# Fitting a helical minibinder to a methyltransferase domain

The surface this binder covers runs from helices bearing aromatic, aliphatic and charged side chains to a neighbouring loop. It belongs to a bacterial N6 adenine-specific DNA methyltransferase N-terminal domain-containing protein, and the 64-residue binder lays two helices across it. All structures and binding outcomes here are computational estimates, not measurements.

Target sequence: MATANLGFEEKLWKMADKLRGSMDSGEYKNVVLGLLFLKYVSDAFEEKYAALKEDEWADEEDRDEYVAENIFFVPKKARWSFIKDNAKTPEIGQIIDAAMVAIEKENPSLVGVLPKSFSCLELDNM

Starting binder: SKQERYRRYYNELKDELKGIIETLISLKESGLYSKEELERIKSEKYNKLMNKAVRSIDKYAAEQ

Here is the predicted structure of the unmutated complex.
């Protein structure tokens, strides 16, 4: 049989499972929700981002290109490549919180819609 | 296969999350709910999704 590619979905679950031992259960649940949300908004954004990069006259960093198609704009510190590369750091909760704030700031329709508690602020307690 | 199962876990959660976001936007735009009511509804919906996501991770871990 063909070797199955590890799909993004399995990598996400593997990462989430590894994080389980590094934080308390409340923290863990919030990080898991944040990761799920960040991947959700990234799917449509990354597709459009790639299309815009192929167009020499387009600016893939222009929020208006995404708003015109009802795609949530994902600022740089909220992009999945950045989140994924920092998933092993002790600051992952803080990184997720900052990403959600940045997304909310760039997308007015999401104001008050995202998890308000950003309970990952408890990770900054020390 | 296991990979198809893990993809299904993710897709079910993603679809549910999409529904929560759409619902919360609609409730907010309706003007029918106080800020406190919207926060309670939001917390309830996200808590349920979060618990479901953890159960999916538990199923993944049990198969490793």
């Amino acid at each position: 049989m063909a070797t199955a590619n590890l799909g993004f979905e399995e990598k996400l679950w593997k990462m989430a499972d590894k994080l389980r031992g590094s934080m308390d259960s409340g923290e863990y649940k919030n990080v898991v929700l944040g990761l799920l949300f960040l991947k959700y908004v990234s799917d449509a954004f990354e597709e459009k981002y790639a299309a815009l990069k192929e167009d020499e006259w387009a600016d893939e960093e222009d929020r208006d290109e995404y708003v015109a198609e009802n795609i949530f704009f994902v600022p740089k510190k909220a992009r999945w490549s950045f989140i994924k590369d920092n998933a092993k750091t002790p600051e992952i909760g803080q990184i997720i919180d900052a990403a959600m704030v940045a997304i909310e700031k760039e997308n007015p329709s999401l104001v008050g819609v995202l998890p308000k508690s950003f309970s990952c602020l408890e990770l900054d307690n020390m | 296969s296991k990979q198809e199962r893990y993809r299904r876990y993710y897709n079910e959660l993603k679809d549910e999350l999409k529904g929560i976001i759409e619902t919360l936007i609609s409730l907010k735009e309706s003007g029918l709910y106080s800020k406190e009511e919207l926060e309670r509804i939001k917390s309830e919906k996200y808590n349920k999704l979060m618990n479901k996501a953890v159960r999916s991770i538990d199923k993944y871990a049990a198969e490793q």

Edits always refer to the binder. Each variant is built from, and compared with, the best design so far, initially the starting binder.

## The target's loop and helical face

Q: Binder Lys42 hydrogen-bonds to the backbone of target Gly112 and Leu114, while binder Ile57 rests against target Trp13, Ala16, Asp17 and Val32. Can you tell whether p.Lys42Glu with p.Ile57Tyr compromises predicted binding?

A: Yes, severely, and the edits are dropped. No reliable pose emerges. Glutamate cannot donate lysine's hydrogen bonds and tyrosine may crowd its site, so either could be responsible.

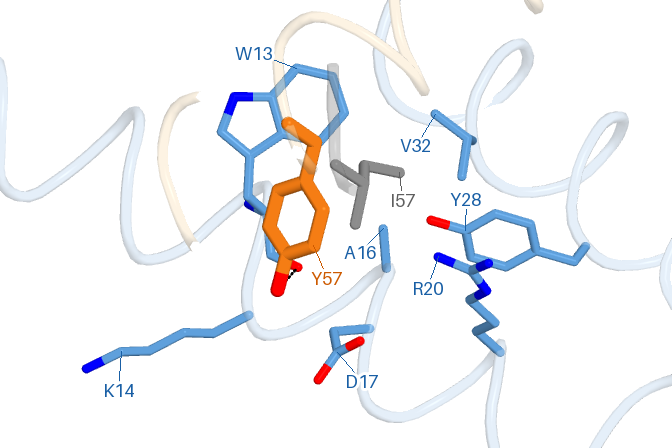
The p.Ile57Tyr edit near target Trp13, Ala16, Asp17 and Val32, with the old side chain gray, the new orange and target residues blue. Each close-up shows one of several predicted models, with close polar atoms joined by dashes; the text follows the consensus of the predictions, so the two can differ.

Q: Binder Tyr10 touches target Phe8, Glu9, Leu12, Trp13, Leu36 and Lys39; binder Asp58 forms a salt bridge with target Arg20. Imagine a variant with p.Tyr10Leu and p.Asp58Glu. How would its predicted affinity compare?

A: It is computed to be far lower, so neither edit stays. Leucine keeps only target Glu9, Leu12 and Trp13, and the salt bridge disappears. Both losses plausibly contribute.

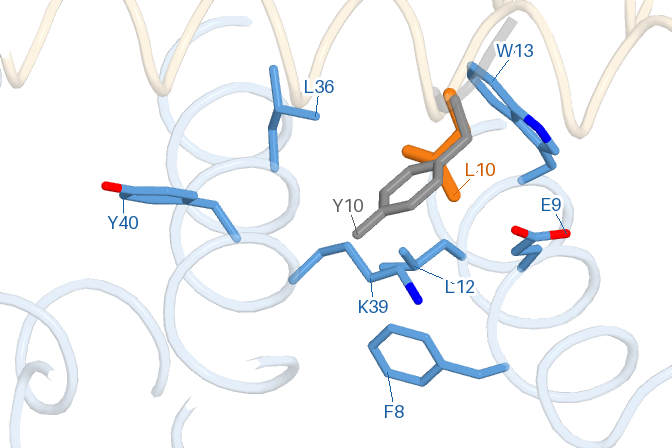
The p.Tyr10Leu edit among target Phe8, Leu12, Trp13 and Leu36.

Q: Binder Gln3 hydrogen-bonds to target Asn5's backbone, binder Glu39 grazes the loop, and binder Met50 leans on target Lys29. Do p.Gln3Trp, p.Glu39Asp and p.Met50Glu strengthen the modelled hold?

A: No, predicted binding weakens, and the variant is discarded. Trp3 trades the hydrogen bond for contact with target Glu10, Asp39 has no lasting partner, and Glu50 adds a bond to target Asn30's backbone. These mixed changes single out no cause.

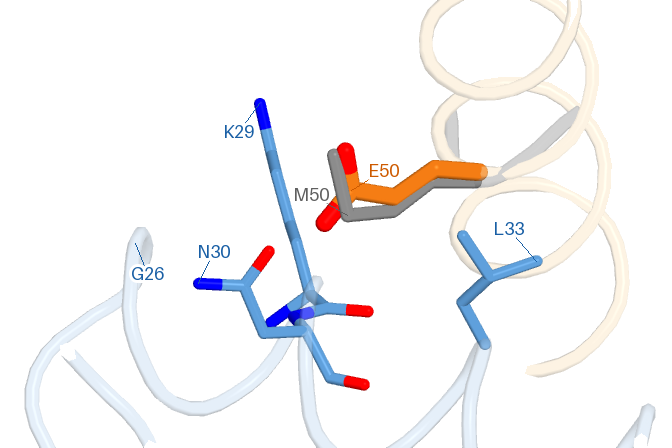
The p.Met50Glu edit beside target Lys29, Asn30 and Leu33.

Q: Binder Lys28 hydrogen-bonds to the backbone of target Ser109 and Val111, as binder Lys42 does further along the loop. Do p.Lys28Gln and p.Lys42Asn compromise predicted binding?

A: Yes, greatly, so both lysines stay. The variant cannot be placed with confidence; shorter, neutral amides may serve the backbone carbonyls less well.

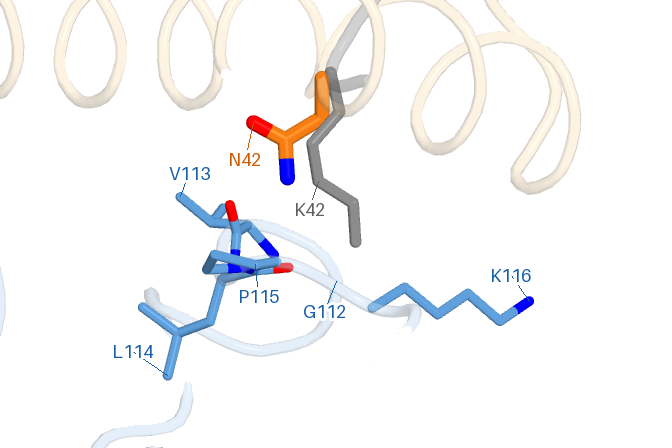
The p.Lys42Asn edit, overlaid on the earlier design, beside target Gly112 through Lys116.

Q: Binder Ala61 only brushes target Asp17 and Arg20. Suppose p.Ala61Thr accompanies p.Lys42Ala, which removes that loop-bonding lysine. Where would predicted affinity stand?

A: Modelled affinity is lower, and neither edit is kept. Thr61 gains a hydrogen bond to target Asp17, but Ala42 scarcely reaches target Val113. The lost loop bonds may outweigh the gain.

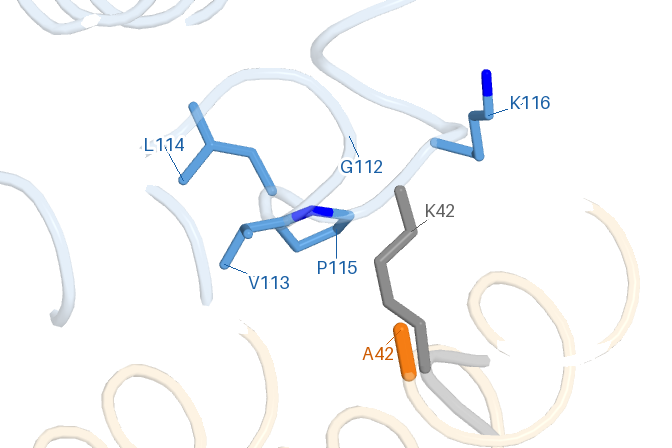
The p.Lys42Ala edit facing target Gly112, Val113 and Leu114.

Q: Now p.Lys42Ala, at the loop, comes with p.Tyr10Trp, replacing the ring between target Trp13 and Leu36. Does this pair strengthen the predicted hold?

A: No, computed binding stays roughly level, and the starting binder remains the best design so far. Ala42 leaves the loop, while Trp10 gives up target Phe8 and Trp13 but reaches Tyr40. The larger ring may compensate; the loop bonds at position 42 appear dispensable here.

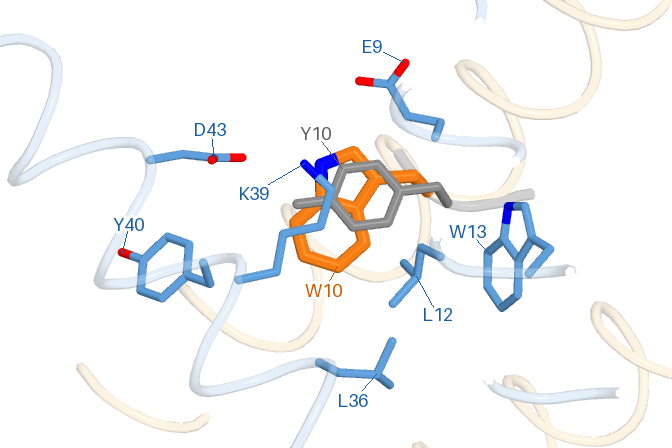
The p.Tyr10Trp edit among target Leu12, Leu36, Lys39 and Tyr40.

Q: Binder Lys18 lies against target Tyr40, binder Val54 against target Tyr28, and binder Ile57 between target Trp13 and Val32. Can you tell whether p.Lys18Leu, p.Val54Tyr and p.Ile57Val compromise modelled binding?

A: Yes, it is predicted to weaken, so they are dropped. Leu18 keeps target Tyr40, Tyr54 adds target Lys29, and Val57 exchanges target Val32 for Arg20. Binder Leu17 and Ile21 lose target Tyr40, suggesting poorer hydrophobic packing.

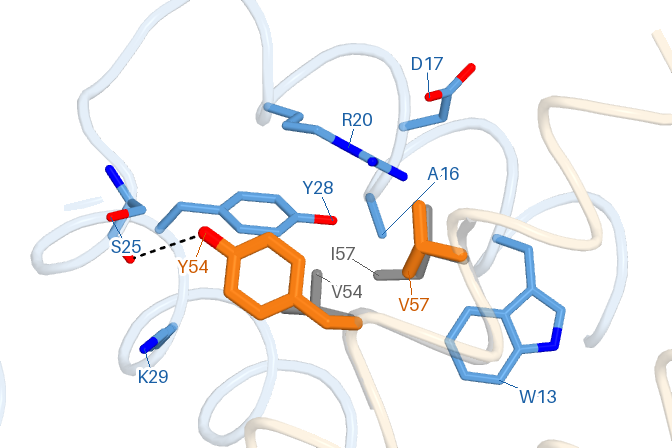
The p.Ile57Val and p.Val54Tyr edits near target Trp13, Arg20, Tyr28 and Lys29.

Q: Binder Tyr9 touches target Trp13, and binder Lys42 bonds to the loop. Picture a variant differing only by p.Tyr9Arg and p.Lys42Arg. How would its predicted affinity compare?

A: It is computed to be higher, and both edits carry forward. Arg9 still touches target Trp13. Arg42 keeps the backbone bonds and lies along target Gly112, Val113 and Lys116, while binder Gln3 gains a bond to target Glu10. Arginine's broad donor group may suit the loop, though neither edit is tested alone.

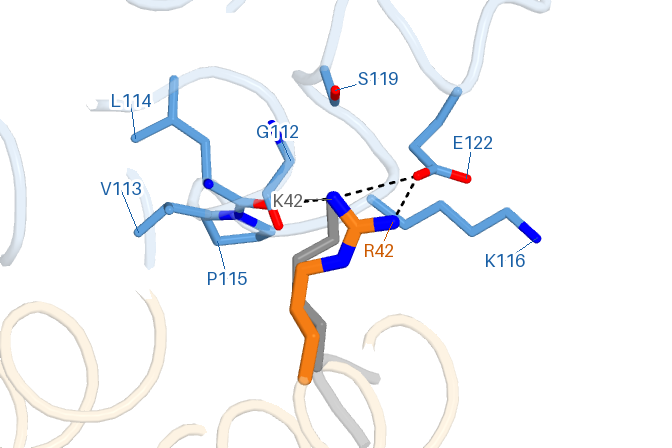
The p.Lys42Arg edit beside target Gly112, Val113, Leu114 and Lys116.

## Along the binder's second helix

Q: Binder Leu24 touches target Val113, binder Arg42 bonds to the loop, and binder Tyr60 covers target Trp13, Lys14 and Asp17. Do p.Leu24Phe, p.Arg42Glu and p.Tyr60Met tighten the predicted grip?

A: No, modelled binding is far weaker, and the variant is discarded. The binder sits differently: Glu42 pairs with target Arg20, Met60 meets target Phe72, and Phe24 has no stable partner. Charge reversal at the loop may contribute.

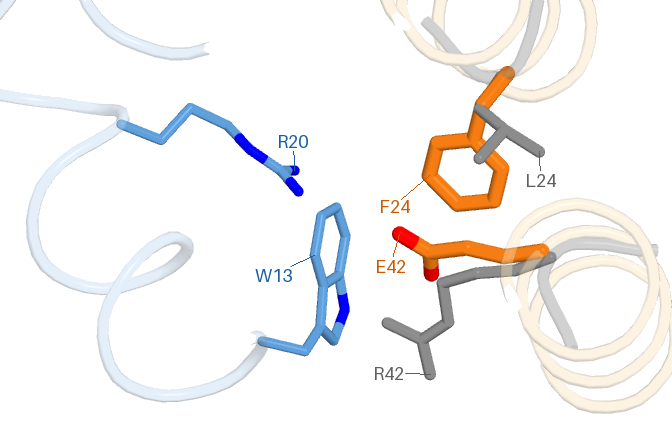
The p.Arg42Glu and p.Leu24Phe edits, with old and new binders superimposed, and target Trp13 and Arg20.

Q: Binder Met50 rests on target Lys29, while binder Glu63 makes no lasting contact. Do p.Met50Gln and p.Glu63Asp compromise predicted binding?

A: They don't; they are expected to strengthen it, and both are kept. Gln50 hydrogen-bonds to target Asn30 and Lys29's backbone, and also touches Leu33. Binder Asp63 stays unengaged, so the glutamine amide, both donor and acceptor, is a plausible but unisolated explanation.

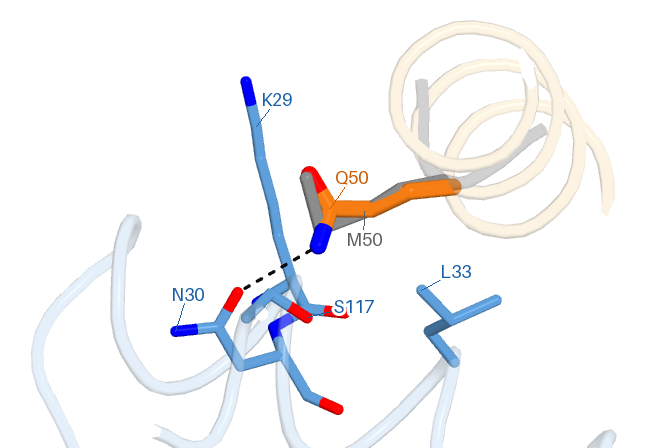
The p.Met50Gln edit beside target Lys29, Asn30 and Leu33.

Q: Binder Lys28 bonds to target Ser109 and Val111, binder Arg42 touches target Gly112 and Val113, and binder Asp58 pairs with target Arg20. Imagine applying p.Lys28Ala, p.Arg42His and p.Asp58Asn. What happens to predicted affinity?

A: It falls steeply in the prediction, so none stays. No trustworthy pose is found, perhaps because charged anchors vanish at both ends of the interface.

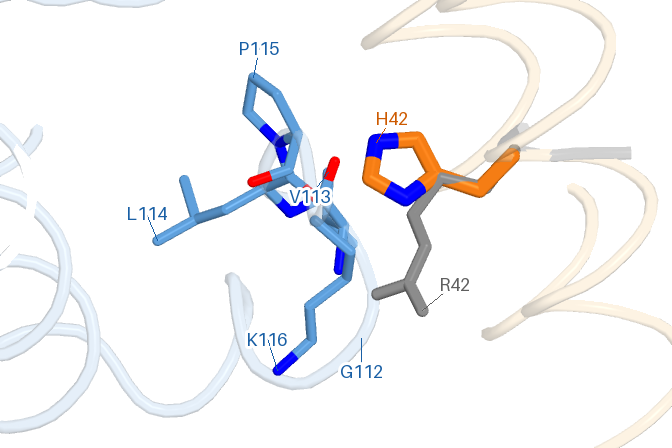
The p.Arg42His edit, overlaid on the earlier design, beside target Gly112 through Lys116.

Q: Binder Tyr46 touches target Leu33, Leu114 and Pro115 and bonds to Val113's backbone; binder Ser56 meets target Trp13. Do p.Tyr46Lys and p.Ser56His strengthen the modelled hold?

A: No, predicted binding weakens, and both are dropped. His56 still meets target Trp13, but Lys46 retains only target Leu33. The tyrosine probably bridges helix and loop better than a flexible lysine.

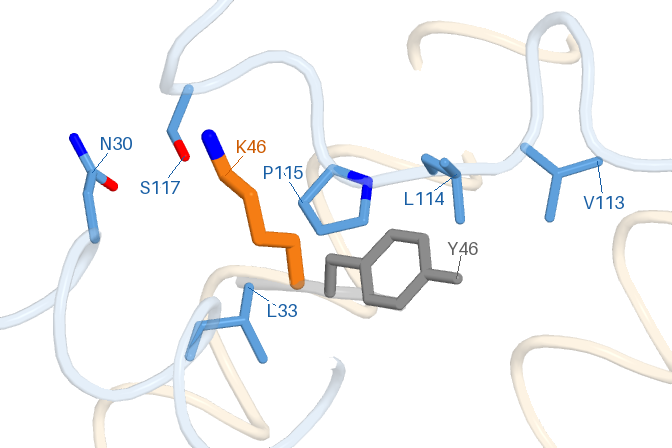
The p.Tyr46Lys edit among target Leu33, Val113, Leu114 and Pro115.

## The binder's first helix and its neighbours

Q: Binder Leu13 touches target Trp13 and Leu36, binder Lys14 touches target Tyr40, and binder Lys59 has no regular partner. Can you tell whether p.Leu13Tyr, p.Lys14Phe and p.Lys59Leu compromise predicted binding?

A: They don't; computed binding improves, and all three carry forward. Tyr13 keeps target Leu36, Phe14 spans target Leu12, Leu36 and Tyr40, and Leu59 stays free. Binder Tyr10, Leu17 and Leu49 lose target Leu36, so the new rings may be taking over this hydrophobic patch, although their separate contributions are unknown.

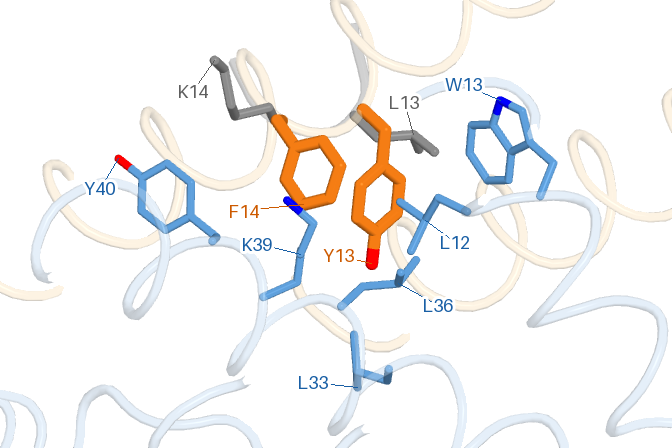
The p.Lys14Phe and p.Leu13Tyr edits near target Leu12, Trp13, Leu36 and Tyr40.

Q: Binder Arg7 forms a salt bridge with target Glu9, and binder Tyr60 covers target Glu10, Trp13, Lys14 and Asp17. With only p.Arg7Lys and p.Tyr60Ile applied, how would predicted affinity compare?

A: It is modelled as much lower, and neither is kept. Lys7 merely grazes target Glu9, Ile60 retains only target Trp13, and binder Tyr6 and Tyr10 stop packing against that tryptophan. Lost reach and ring surface probably both matter.

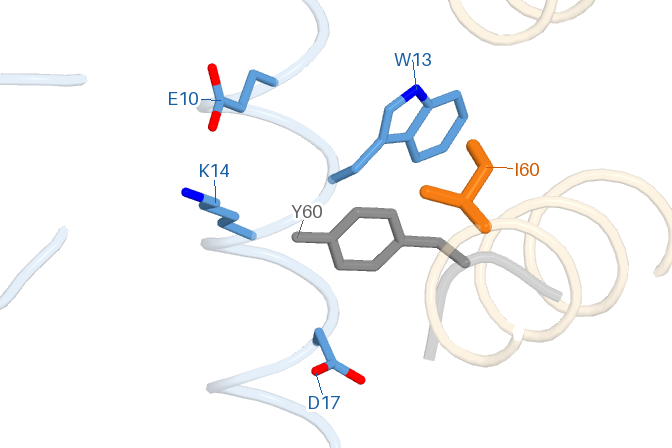
The p.Tyr60Ile edit beside target Glu10, Trp13, Lys14 and Asp17.

Q: Binder Leu24 sits against target Val113, and binder Leu49 skims target Leu33. Do p.Leu24Phe and p.Leu49Tyr strengthen the predicted hold?

A: No, computed binding is far weaker, so the leucines stay. With no dependable pose, crowding by the larger rings is only a guess.

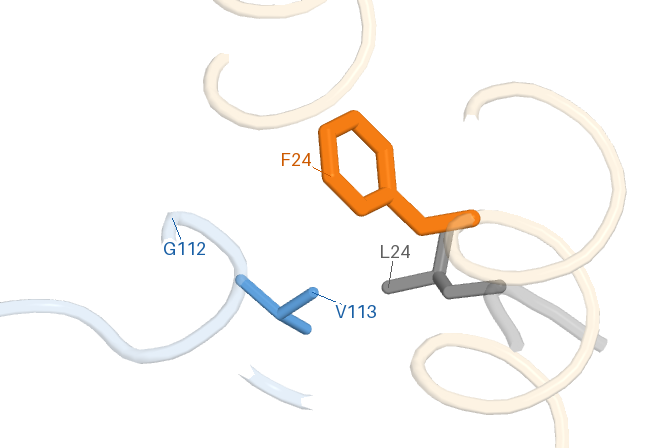
The p.Leu24Phe edit near target Gly112 and Val113.

Q: Binder Gln3 bonds to target Glu10, binder Tyr6 touches target Glu10 and Trp13, and binder Arg42 rests on the loop. Do p.Gln3Glu, p.Tyr6Phe and p.Arg42Leu compromise predicted binding?

A: Yes, heavily, and they are dropped. The binder's placement becomes uncertain. Glu3 might repel target Glu10, and Leu42 offers the loop no side-chain donor, but the cause is unresolved.

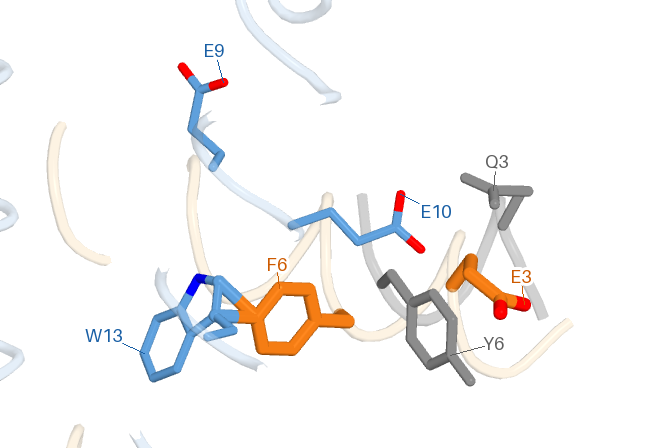
The p.Tyr6Phe and p.Gln3Glu edits beside target Glu9, Glu10 and Trp13.

## The whole interface

The best design overall carries p.Tyr9Arg, p.Leu13Tyr, p.Lys14Phe, p.Lys42Arg, p.Met50Gln, p.Lys59Leu and p.Glu63Asp. Its interface is confidently modelled, and its predicted binding is far better than the starting binder's.

Final binder: SKQERYRRRYNEYFDELKGIIETLISLKESGLYSKEELERIRSEKYNKLQNKAVRSIDLYAADQ

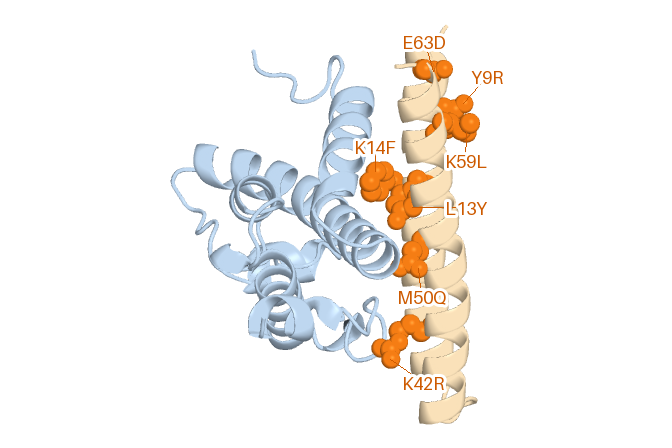
The final complex, target pale blue and binder pale orange, with side chains that differ from the start as orange spheres.

On the target's helices, the predictions favor aromatic binder side chains: Tyr6, Tyr10 and Tyr60, joined by Ile57, around target Trp13, and Tyr13 and Phe14 over target Leu36. Aliphatic binder Leu17 and Ile21 cover target Phe37 and Tyr40. Among polar contacts, binder Arg7 and Asp58 pair with target Glu9 and Arg20, and binder Gln50 offers an amide to target Lys29 and Asn30.

At the loop, the predictions favor long, positive side chains at binder positions 28 and 42, with leucine at 24 and tyrosine at 46. They disfavor variants that put an acid at 42, add bulk at 24, replace the rings at 10, 46 or 60 with non-aromatic side chains, or break the salt bridges at 7 and 58. Because every variant combines edits, each preference remains an inference.